# Mutating a nanobody against the vanillate O-demethylase ferredoxin subunit

The target was the vanillate O-demethylase ferredoxin subunit from Actinomycetes.

Target sequence: MSLFGEPFTAKCLKSQKTVEVEEGQSLLQALLDAGIDMDYSCEGGVCGTCVVPLVSGEVDHQDEFLMDDEHETHMTTCVSRGIGEIEIDV

Starting nanobody, numbered sequentially along the chain: QVQLVESGGGLVQPRGSLRLSCAASGFSSSFYSMSWYRQAPGKEREMVSTIRIGLDEENYSDSVKGRFTISRDNAKNTVYLHMNSLKPEDTAVYYCNAESRSENPWGQGTQVTVSS

A model of the two together, with the target as the first chain:
């Protein structure tokens, strides 16, 4: 188990990019590095500006913003991490 | 169970340097930040530096900016505090803290003493 999280893959369906998120790299940073425009504010998982639609895949949800039922269809990119491969609508 | 173990403290001369280590084990989920705090005798615990996943990865208190550097070694599950230009006012017990949604563990602390 990596201290700041295992690497994972995010398939970005709108941008048609596959983003490899490195060990200990946030999804938000990986998306910005790939040239995907992202909104963000607090980066702490509490404000909702980094929320994206989750189409498929398993996520370790670390935010304190989304309701439990919202975790089925959305994730935060600043603190939460995919497990293996996920698809997001960005 | 989560364990954070600090090491690297000791007695050092003014303007000297030390490297503190915080090794993590026993965690069942990852953390989105790790921080160094310190507590001098008779004072409240204060934040020294934080490293987190995200855009502003490293943060420092004003009292240590330019002198201390936080870094991480993901392969060793270890976070470091590189302390340079040490002053007697840096004398304190230094604590490591980690944060996730589910856990906020603390280490036992390591003593740093800067002789006057």
């Amino acid at each position: 188990m990596s201290l700041f999280g295992e690497p994972f893959t995010a398939k970005c369906l709108k941008s048609q990019k596959t983003v490899e998120v490195e060990e200990g790299q946030s999804l938000l940073q990986a998306l910005l590095d790939a040239g995907i425009d992202m909104d963000y504010s607090c980066e702490g998982g509490v404000c909702g500006t980094c929320v994206v639609p989750l189409v498929s895949g398993e996520v370790d949800h670390q935010d304190e913003f989304l309701m439990d039922d919202e975790h089925e269809t959305h994730m935060t990119t600043c603190v939460s991490r995919g497990i293996g491969e996920i698809e997001i609508d960005v | 169970q989560v364990q954070l173990v600090e090491s690297g403290g000791g007695l050092v001369q003014p303007r000297g340097s030390l490297r503190l280590s915080c090794a993590a084990s026993g965690f069942s989920s990852s953390f989105y930040s790790m921080s160094w705090y310190r507590q001098a005798p008779g004072k409240e615990r204060e934040m020294v530096s934080t490293i987190r996943i995200g855009l502003d990865e490293e943060n420092y208190s004003d009292s240590v900016k330019g002198r201390f550097t936080i870094s991480r070694d993901n392969a060793k599950n270890t976070v470091y505090l590189h302390m340079n230009s040490l002053k007697p006012e840096d004398t304190a017990v230094y604590y490591c803290n980690a944060e996730s949604r589910s856990e906020n563990p603390w280490g036992q602390g390591t003593q740093v003493t800067v002789s006057s």

Binding was never measured; all structures and outcomes described here were computed predictions.

## Phe31 to Leu and Gly54 to Ser

In the starting nanobody, the first baseline, Phe31 of CDR1 lay against target Leu3, their backbones hydrogen-bonded. Gly54 of CDR2 grazed target Ser26, Gln29 and Glu43. Given Leu31 and Ser54, the mutant was expected to fall far short of the baseline in binding and was discarded. It could not be placed reliably on the target. Losing the aromatic ring was a plausible cause, although the mutations were not separated.

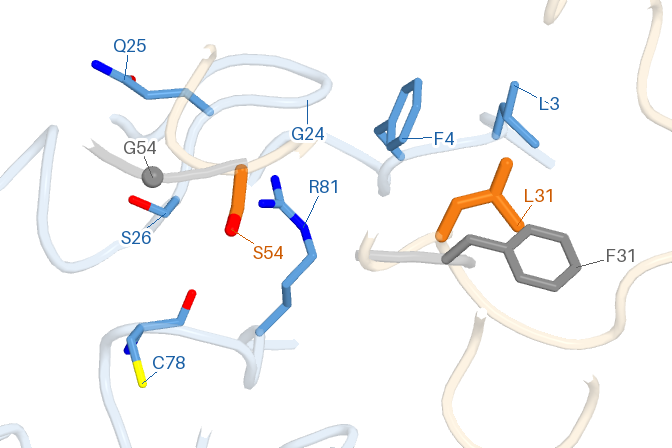
Phe31 to Leu and Gly54 to Ser overlaid on the baseline pose, with old side chains gray, new ones orange, and target residues, including Leu3, Phe4 and Ser26, blue. Only one of the repeated predictions is pictured each time, with dashes for its possible hydrogen bonds; the discussion ignores those that don't recur across predictions.

## Gly54 to Ile and Ser102 to Tyr

The lightly engaged Gly54 became Ile, while Ser102 of CDR3, which had no lasting contact, became Tyr. Computed against the baseline, the outcome was positive for binding, and both mutations were kept. Ile54 met target Cys78 and made a backbone hydrogen bond to Ser26. Tyr102 rested on target Gln62 and hydrogen-bonded to Asp60 and the His61 backbone. Either larger side chain may have helped by reaching unused surface.

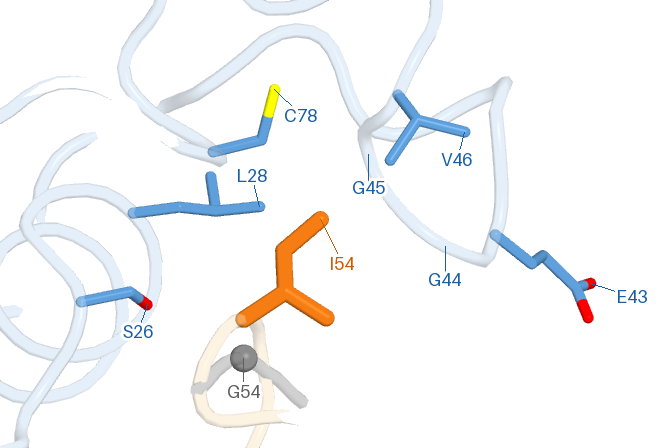
Gly54 to Ile, with target Ser26, Leu28 and Cys78.

## Ser28 to Tyr

Ser28 of CDR1 only brushed target Met1. With Tyr there, the predicted grip on the target loosened greatly, and the baseline stood. No dependable binding position emerged, so contacts could not explain the loss; perhaps the loop could not accommodate a bulky ring.

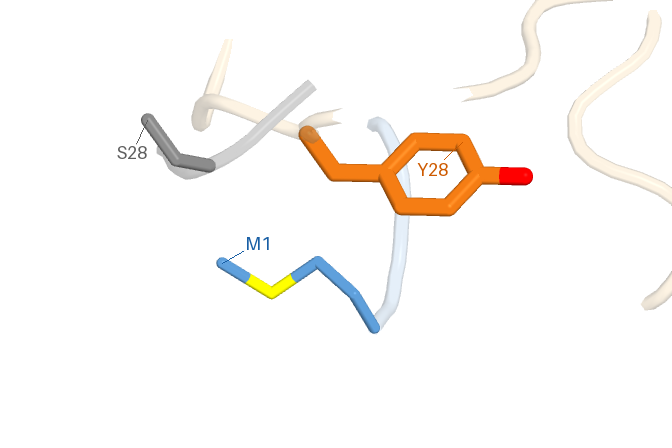
Ser28 to Tyr overlaid on the baseline pose, beside target Met1.

## Leu55 to Tyr

Leu55 of CDR2 nestled against target Leu28, Gln29 and Tyr40. On mutation to Tyr, predicted binding stayed about level, and Leu was retained. Tyr55 kept only target Leu28, but binder Ile53 gained contact with target Ser26, and binder Ile54 with target Leu28. These neighbors may have offset the lost packing.

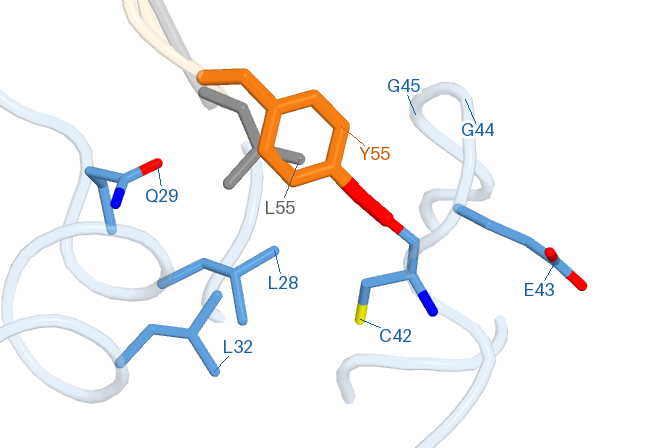
Leu55 to Tyr, with target Leu28, Gln29 and Leu32.

## Ser29 to Asp and Ser100 to Gly

Ser29 of CDR1 skimmed target Met1, and Ser100 of CDR3 skimmed target Gln62. Introduced into the baseline, Asp29 and Gly100 produced a large loss in predicted binding and were dropped. The modelled complex was too uncertain to interpret. An added charge or a more flexible backbone could have unsettled the loops.

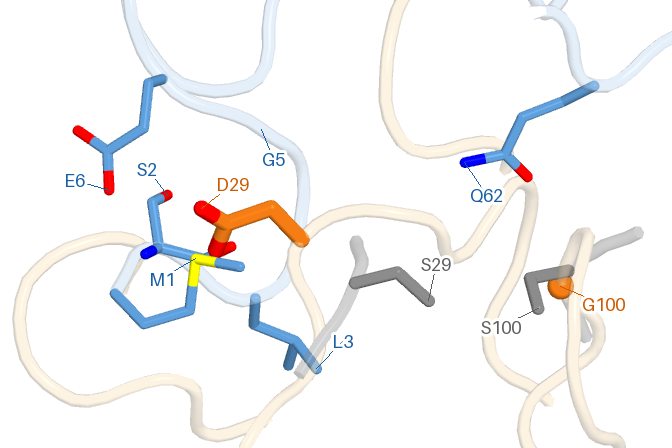
Ser29 to Asp and Ser100 to Gly overlaid on the baseline pose, near target Met1 and Gln62.

## Ser28 to Arg

Binder Ser28, at the fringe of target Met1, was next replaced by Arg. The prediction was that this mutant probably bound far worse than the baseline, so Ser stayed. Its placement was unresolved. As with Tyr, the loop may have depended on serine for its shape.

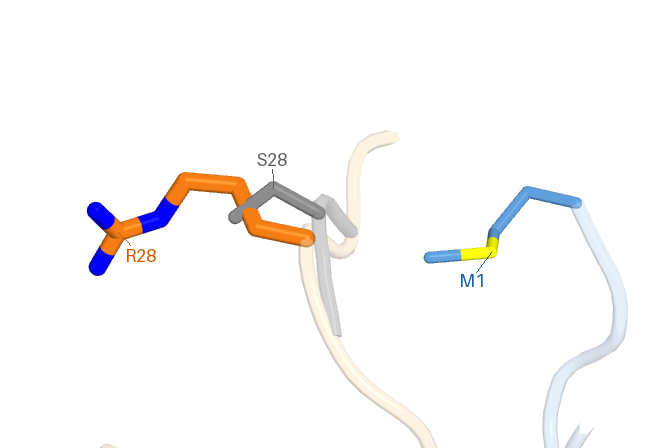
Ser28 to Arg overlaid on the baseline pose, beside target Met1.

## Phe27 to Tyr and Ser28 to Ala

Phe27 of CDR1 covered target Met1, Ser2 and Leu3, while neighboring Ser28 just reached Met1. Given Tyr27 and Ala28, the mutant was expected to bind far less well than the baseline and was set aside. No credible complex was found. Adding a hydroxyl to the ring or removing one from serine may have disturbed a close fit.

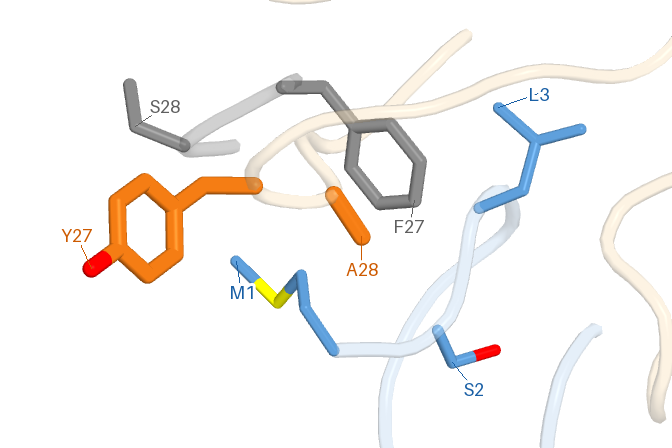
Phe27 to Tyr and Ser28 to Ala overlaid on the baseline pose, with target Met1, Ser2 and Leu3.

## Ser30 to Glu and Phe31 to His

Ser30 of CDR1 touched target Phe4 and made a backbone hydrogen bond to Gln62; binder Phe31 held target Leu3. The computed outcome for Glu30 with His31 was strongly negative for binding, and neither was kept. The nanobody's position became uncertain. More polar side chains probably suited this hydrophobic patch poorly.

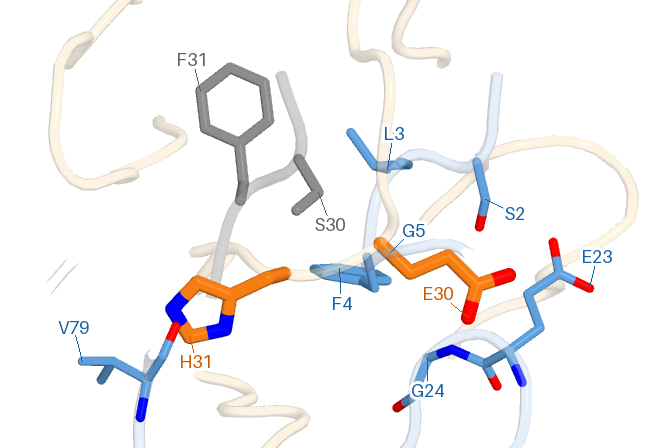
Ser30 to Glu and Phe31 to His overlaid on the baseline pose, with target Leu3 and Phe4.

## Arg52 to His and Leu55 to Phe

In CDR2, Arg52 grazed target Gly44, and Leu55 lay against target Leu28, Gln29 and Tyr40. With His52 and Phe55, the predicted grip tightened, and this mutant became the baseline. His52 made only glancing contact with target Gly44 and Val79, whereas Phe55 kept leucine's partners and added target Leu32. Fuller hydrophobic packing, without tyrosine's hydroxyl to accommodate, was a likely reason, although His52 may have contributed.

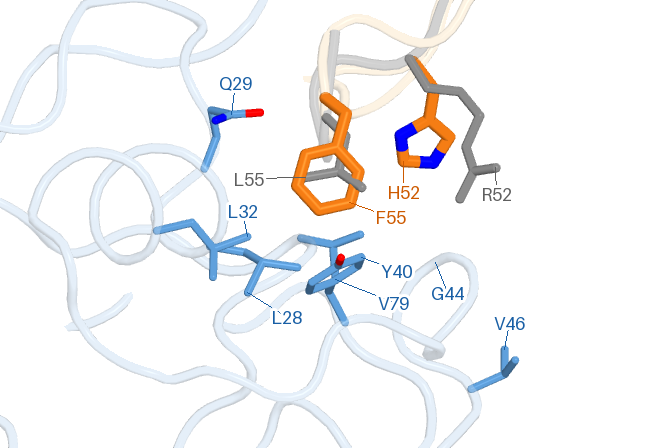
Arg52 to His and Leu55 to Phe, with target Leu28, Gln29, Leu32, Tyr40 and Gly44.

## Ser30 to Asp and Ser100 to Thr

Binder Ser30 contacted target Phe4 and Gln62, and binder Ser100 scarcely reached the latter. With Asp30 and Thr100, predicted binding went down sharply, leaving the baseline unchanged. No trustworthy arrangement emerged. A carboxylate beside target Phe4 was again a possible cause, but branching at position 100 could also have mattered.

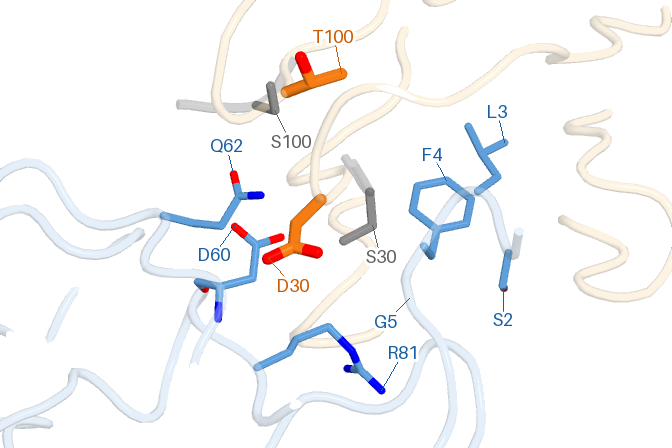
Ser30 to Asp and Ser100 to Thr overlaid on the baseline pose, with target Phe4 and Gln62.

## His52 to Phe

Binder His52 lightly touched target Gly44 and Val79. Introduced into the baseline, Phe produced essentially no net change in predicted binding, so His remained. Phe52 settled against target Gly44, and binder Arg101 gained a salt bridge to target Asp68. The added contacts brought no evident benefit, suggesting that position 52 was peripheral.

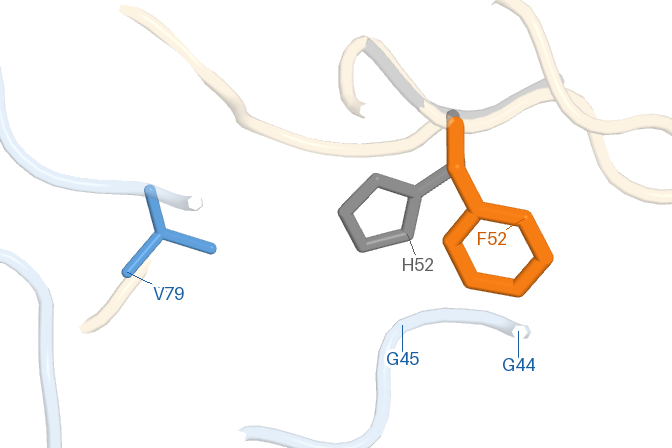
His52 to Phe, with target Gly44, Gly45 and Val79.

## Ser30 to Val and His52 to Val

Valine replaced both binder Ser30, which engaged target Phe4 and Gln62, and His52, which skirted target Gly44 and Val79. Relative to the baseline, the mutant was predicted to bind far worse and was discarded. Val30 touched target Phe4 and Gly5 but lacked the hydrogen bond to Gln62; Val52 grazed target Glu43. Target Gln62 also lost its packing with binder Tyr32 and its hydrogen bond with Arg101, while binder Phe55 lost target Gln29. Such scattered losses suggested a shifted interface, attributable to either mutation or both.

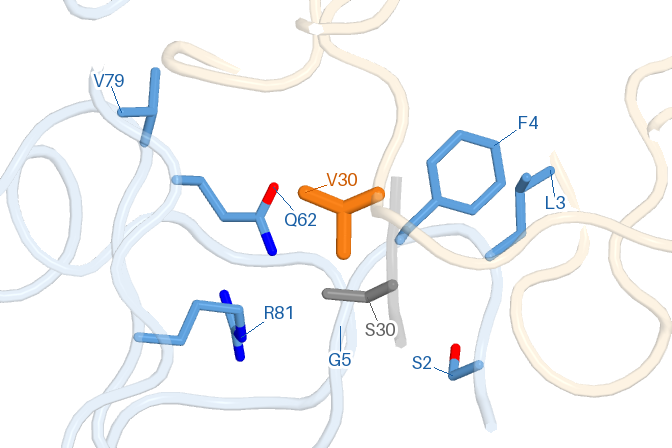
Ser30 to Val, with target Phe4, Gly5 and Gln62.

## Ser28 to Gly and Tyr102 to Phe

Binder Ser28 brushed target Met1, while Tyr102 hydrogen-bonded to target Asp60 and His61 and leaned on Gln62. Given Gly28 and Phe102, the mutant was expected to fall short of the baseline in binding and was not kept. Gly28 still brushed Met1, and Phe102 retained only the Gln62 packing. Binder Ser30 lost its bond to target Gln62, although Arg101 gained a hydrogen bond to the target's His61 backbone and a salt bridge to Asp68. The missing tyrosine hydroxyl offered a likely explanation, but glycine could also have loosened CDR1.

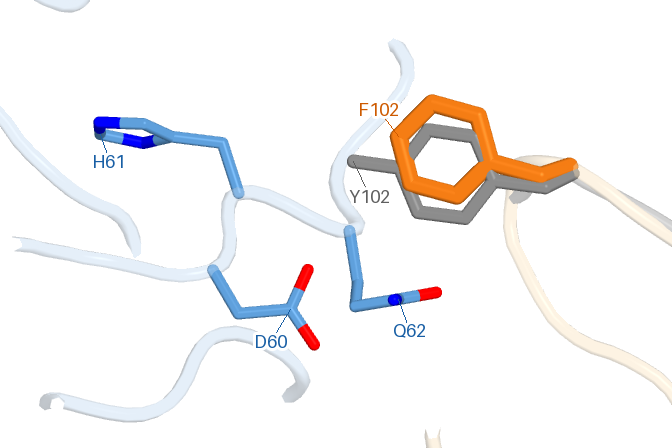
Tyr102 to Phe, with target Asp60, His61 and Gln62.

## Phe27 to Lys and Ile53 to Leu

Binder Phe27 covered target Met1 through Leu3, and Ile53 of CDR2 sat against target Phe4 and Ser26. Computed against the baseline, Lys27 with Leu53 was strongly negative for binding, and both were dropped. The mutant had no well-defined placement. Trading a ring for a charge, or moving the branch point at position 53, may have spoiled hydrophobic packing.

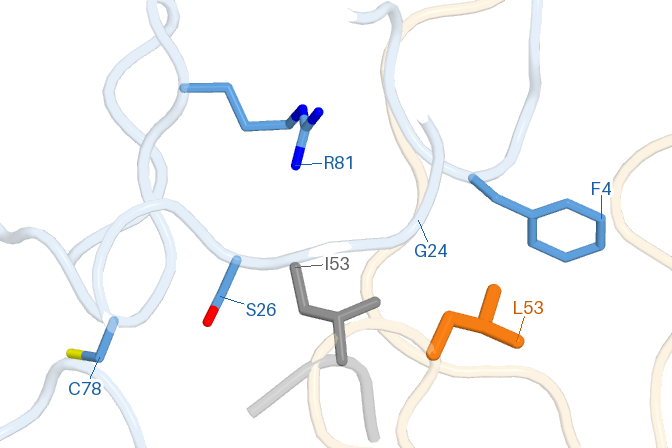
Ile53 to Leu, with target Phe4, Gly24 and Ser26.

## Ile53 to Asn

Binder Ile53, against target Phe4 and Ser26, was then mutated alone. With Asn, the predicted grip loosened greatly, so Ile stayed. Asn53 still touched target Phe4, hydrogen-bonded to its backbone, and made a backbone-to-backbone bond with Ser26. Framework Asn74 lost its bond to the backbone of target Glu23. The new hydrogen bonds probably could not repay the cost of stripping water from an amide and giving up hydrophobic bulk.

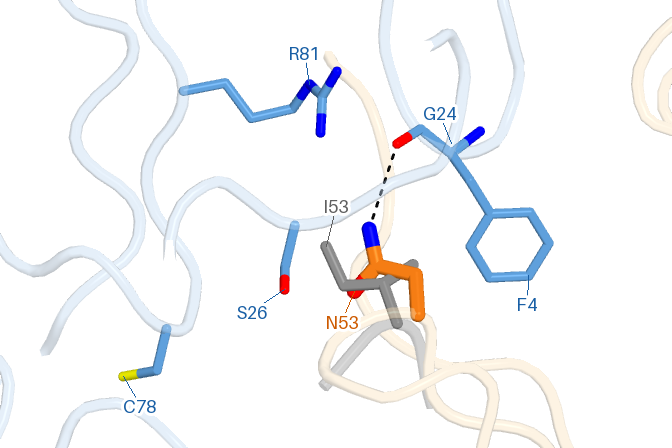
Ile53 to Asn, with target Phe4, Gly24 and Ser26.

## Phe31 to Glu and Arg101 to Glu

Binder Phe31 held target Leu3. Arg101 of CDR3 lay along target Gln62 and Glu64, hydrogen-bonding to Gln62 and the Asp63 backbone. With Glu at both positions, predicted binding went down steeply, and the baseline stood. No reliable complex emerged. Glu31 may have sacrificed hydrophobic packing, and the target's acidic loop may have repelled Glu101.

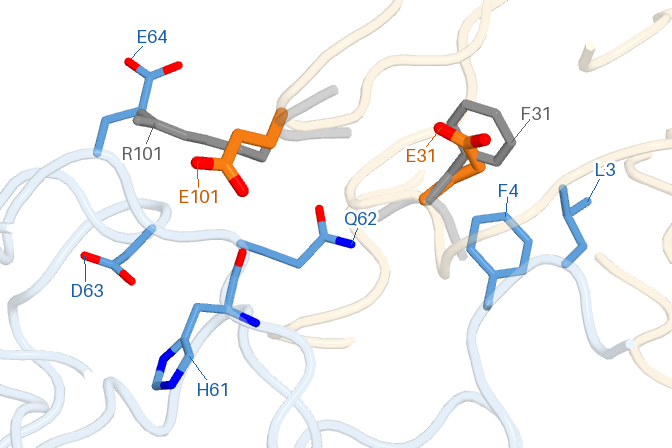
Phe31 to Glu and Arg101 to Glu overlaid on the baseline pose, with target Leu3, Gln62, Asp63 and Glu64.

## Ile54 to Arg

In the current baseline, binder Ile54 rested against target Cys78. Introducing Arg produced a gain in predicted binding, and the mutation was kept. Arg54 retained that contact, added target Leu28, and restored the backbone hydrogen bond to target Ser26. No salt bridge appeared at this position, so the benefit may have come from arginine's reach more than its charge.

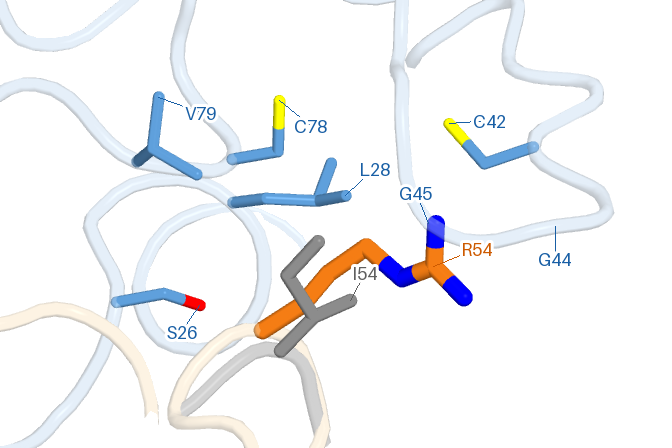
Ile54 to Arg, with target Ser26, Leu28 and Cys78.

## Glu99 to Arg

Glu99 of CDR3 had no persistent target contact. Relative to the baseline, the Arg mutant was predicted to bind about the same, and Glu was retained. Arg99 likewise found no partner, presumably lying too far from the target for the charge reversal to matter.

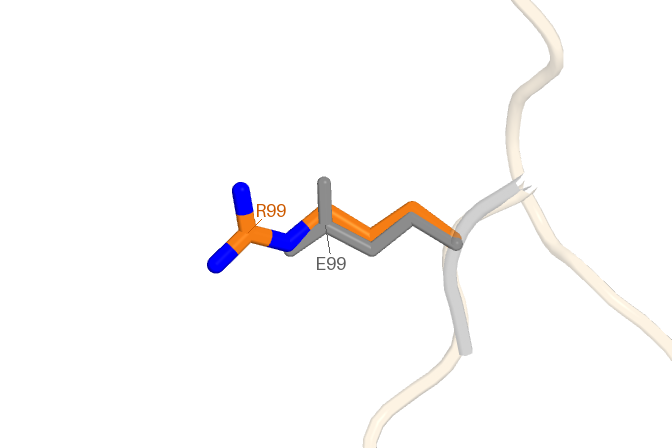
Glu99 to Arg, with no target residue close enough to be drawn.

## The final design

The best design carried Arg52 to His, Gly54 to Arg (by way of Ile), Leu55 to Phe and Ser102 to Tyr. It was predicted to bind far better than the starting nanobody, with a confidently modelled interface.

Final sequence: QVQLVESGGGLVQPRGSLRLSCAASGFSSSFYSMSWYRQAPGKEREMVSTIHIRFDEENYSDSVKGRFTISRDNAKNTVYLHMNSLKPEDTAVYYCNAESRYENPWGQGTQVTVSS

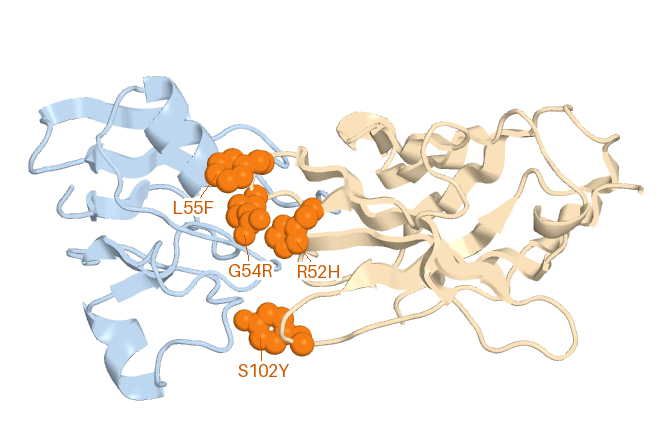
The final complex, with the target pale blue, the binder pale orange, and side chains differing from the start as orange spheres.

## What the predictions favored

The predictions favored a hydrophobic cradle for the target's N-terminus, especially Leu3 and Phe4, built from binder Phe27, Phe31, Met34 and Ile53 with framework Ala24, Arg72, Asn77 and Val79. In CDR2, they favored a long side chain at 54, reaching target Leu28 and Cys78, and Phe at 55, introduced alongside His52, against the helix bearing target Leu28 and Leu32. In CDR3, the preferred combination was positively charged Arg101 and hydroxyl-bearing Tyr102 facing the target's acidic stretch from Asp60 to Asp68.

The changes to avoid were a polar residue such as Asn at binder position 53 and, on the evidence of paired mutations, acidic residues at 30, 31 or 101. CDR1 was best left intact, including its small serines: every mutant altered at positions 27 to 31 had weaker predicted binding, although only position 28 was tested alone.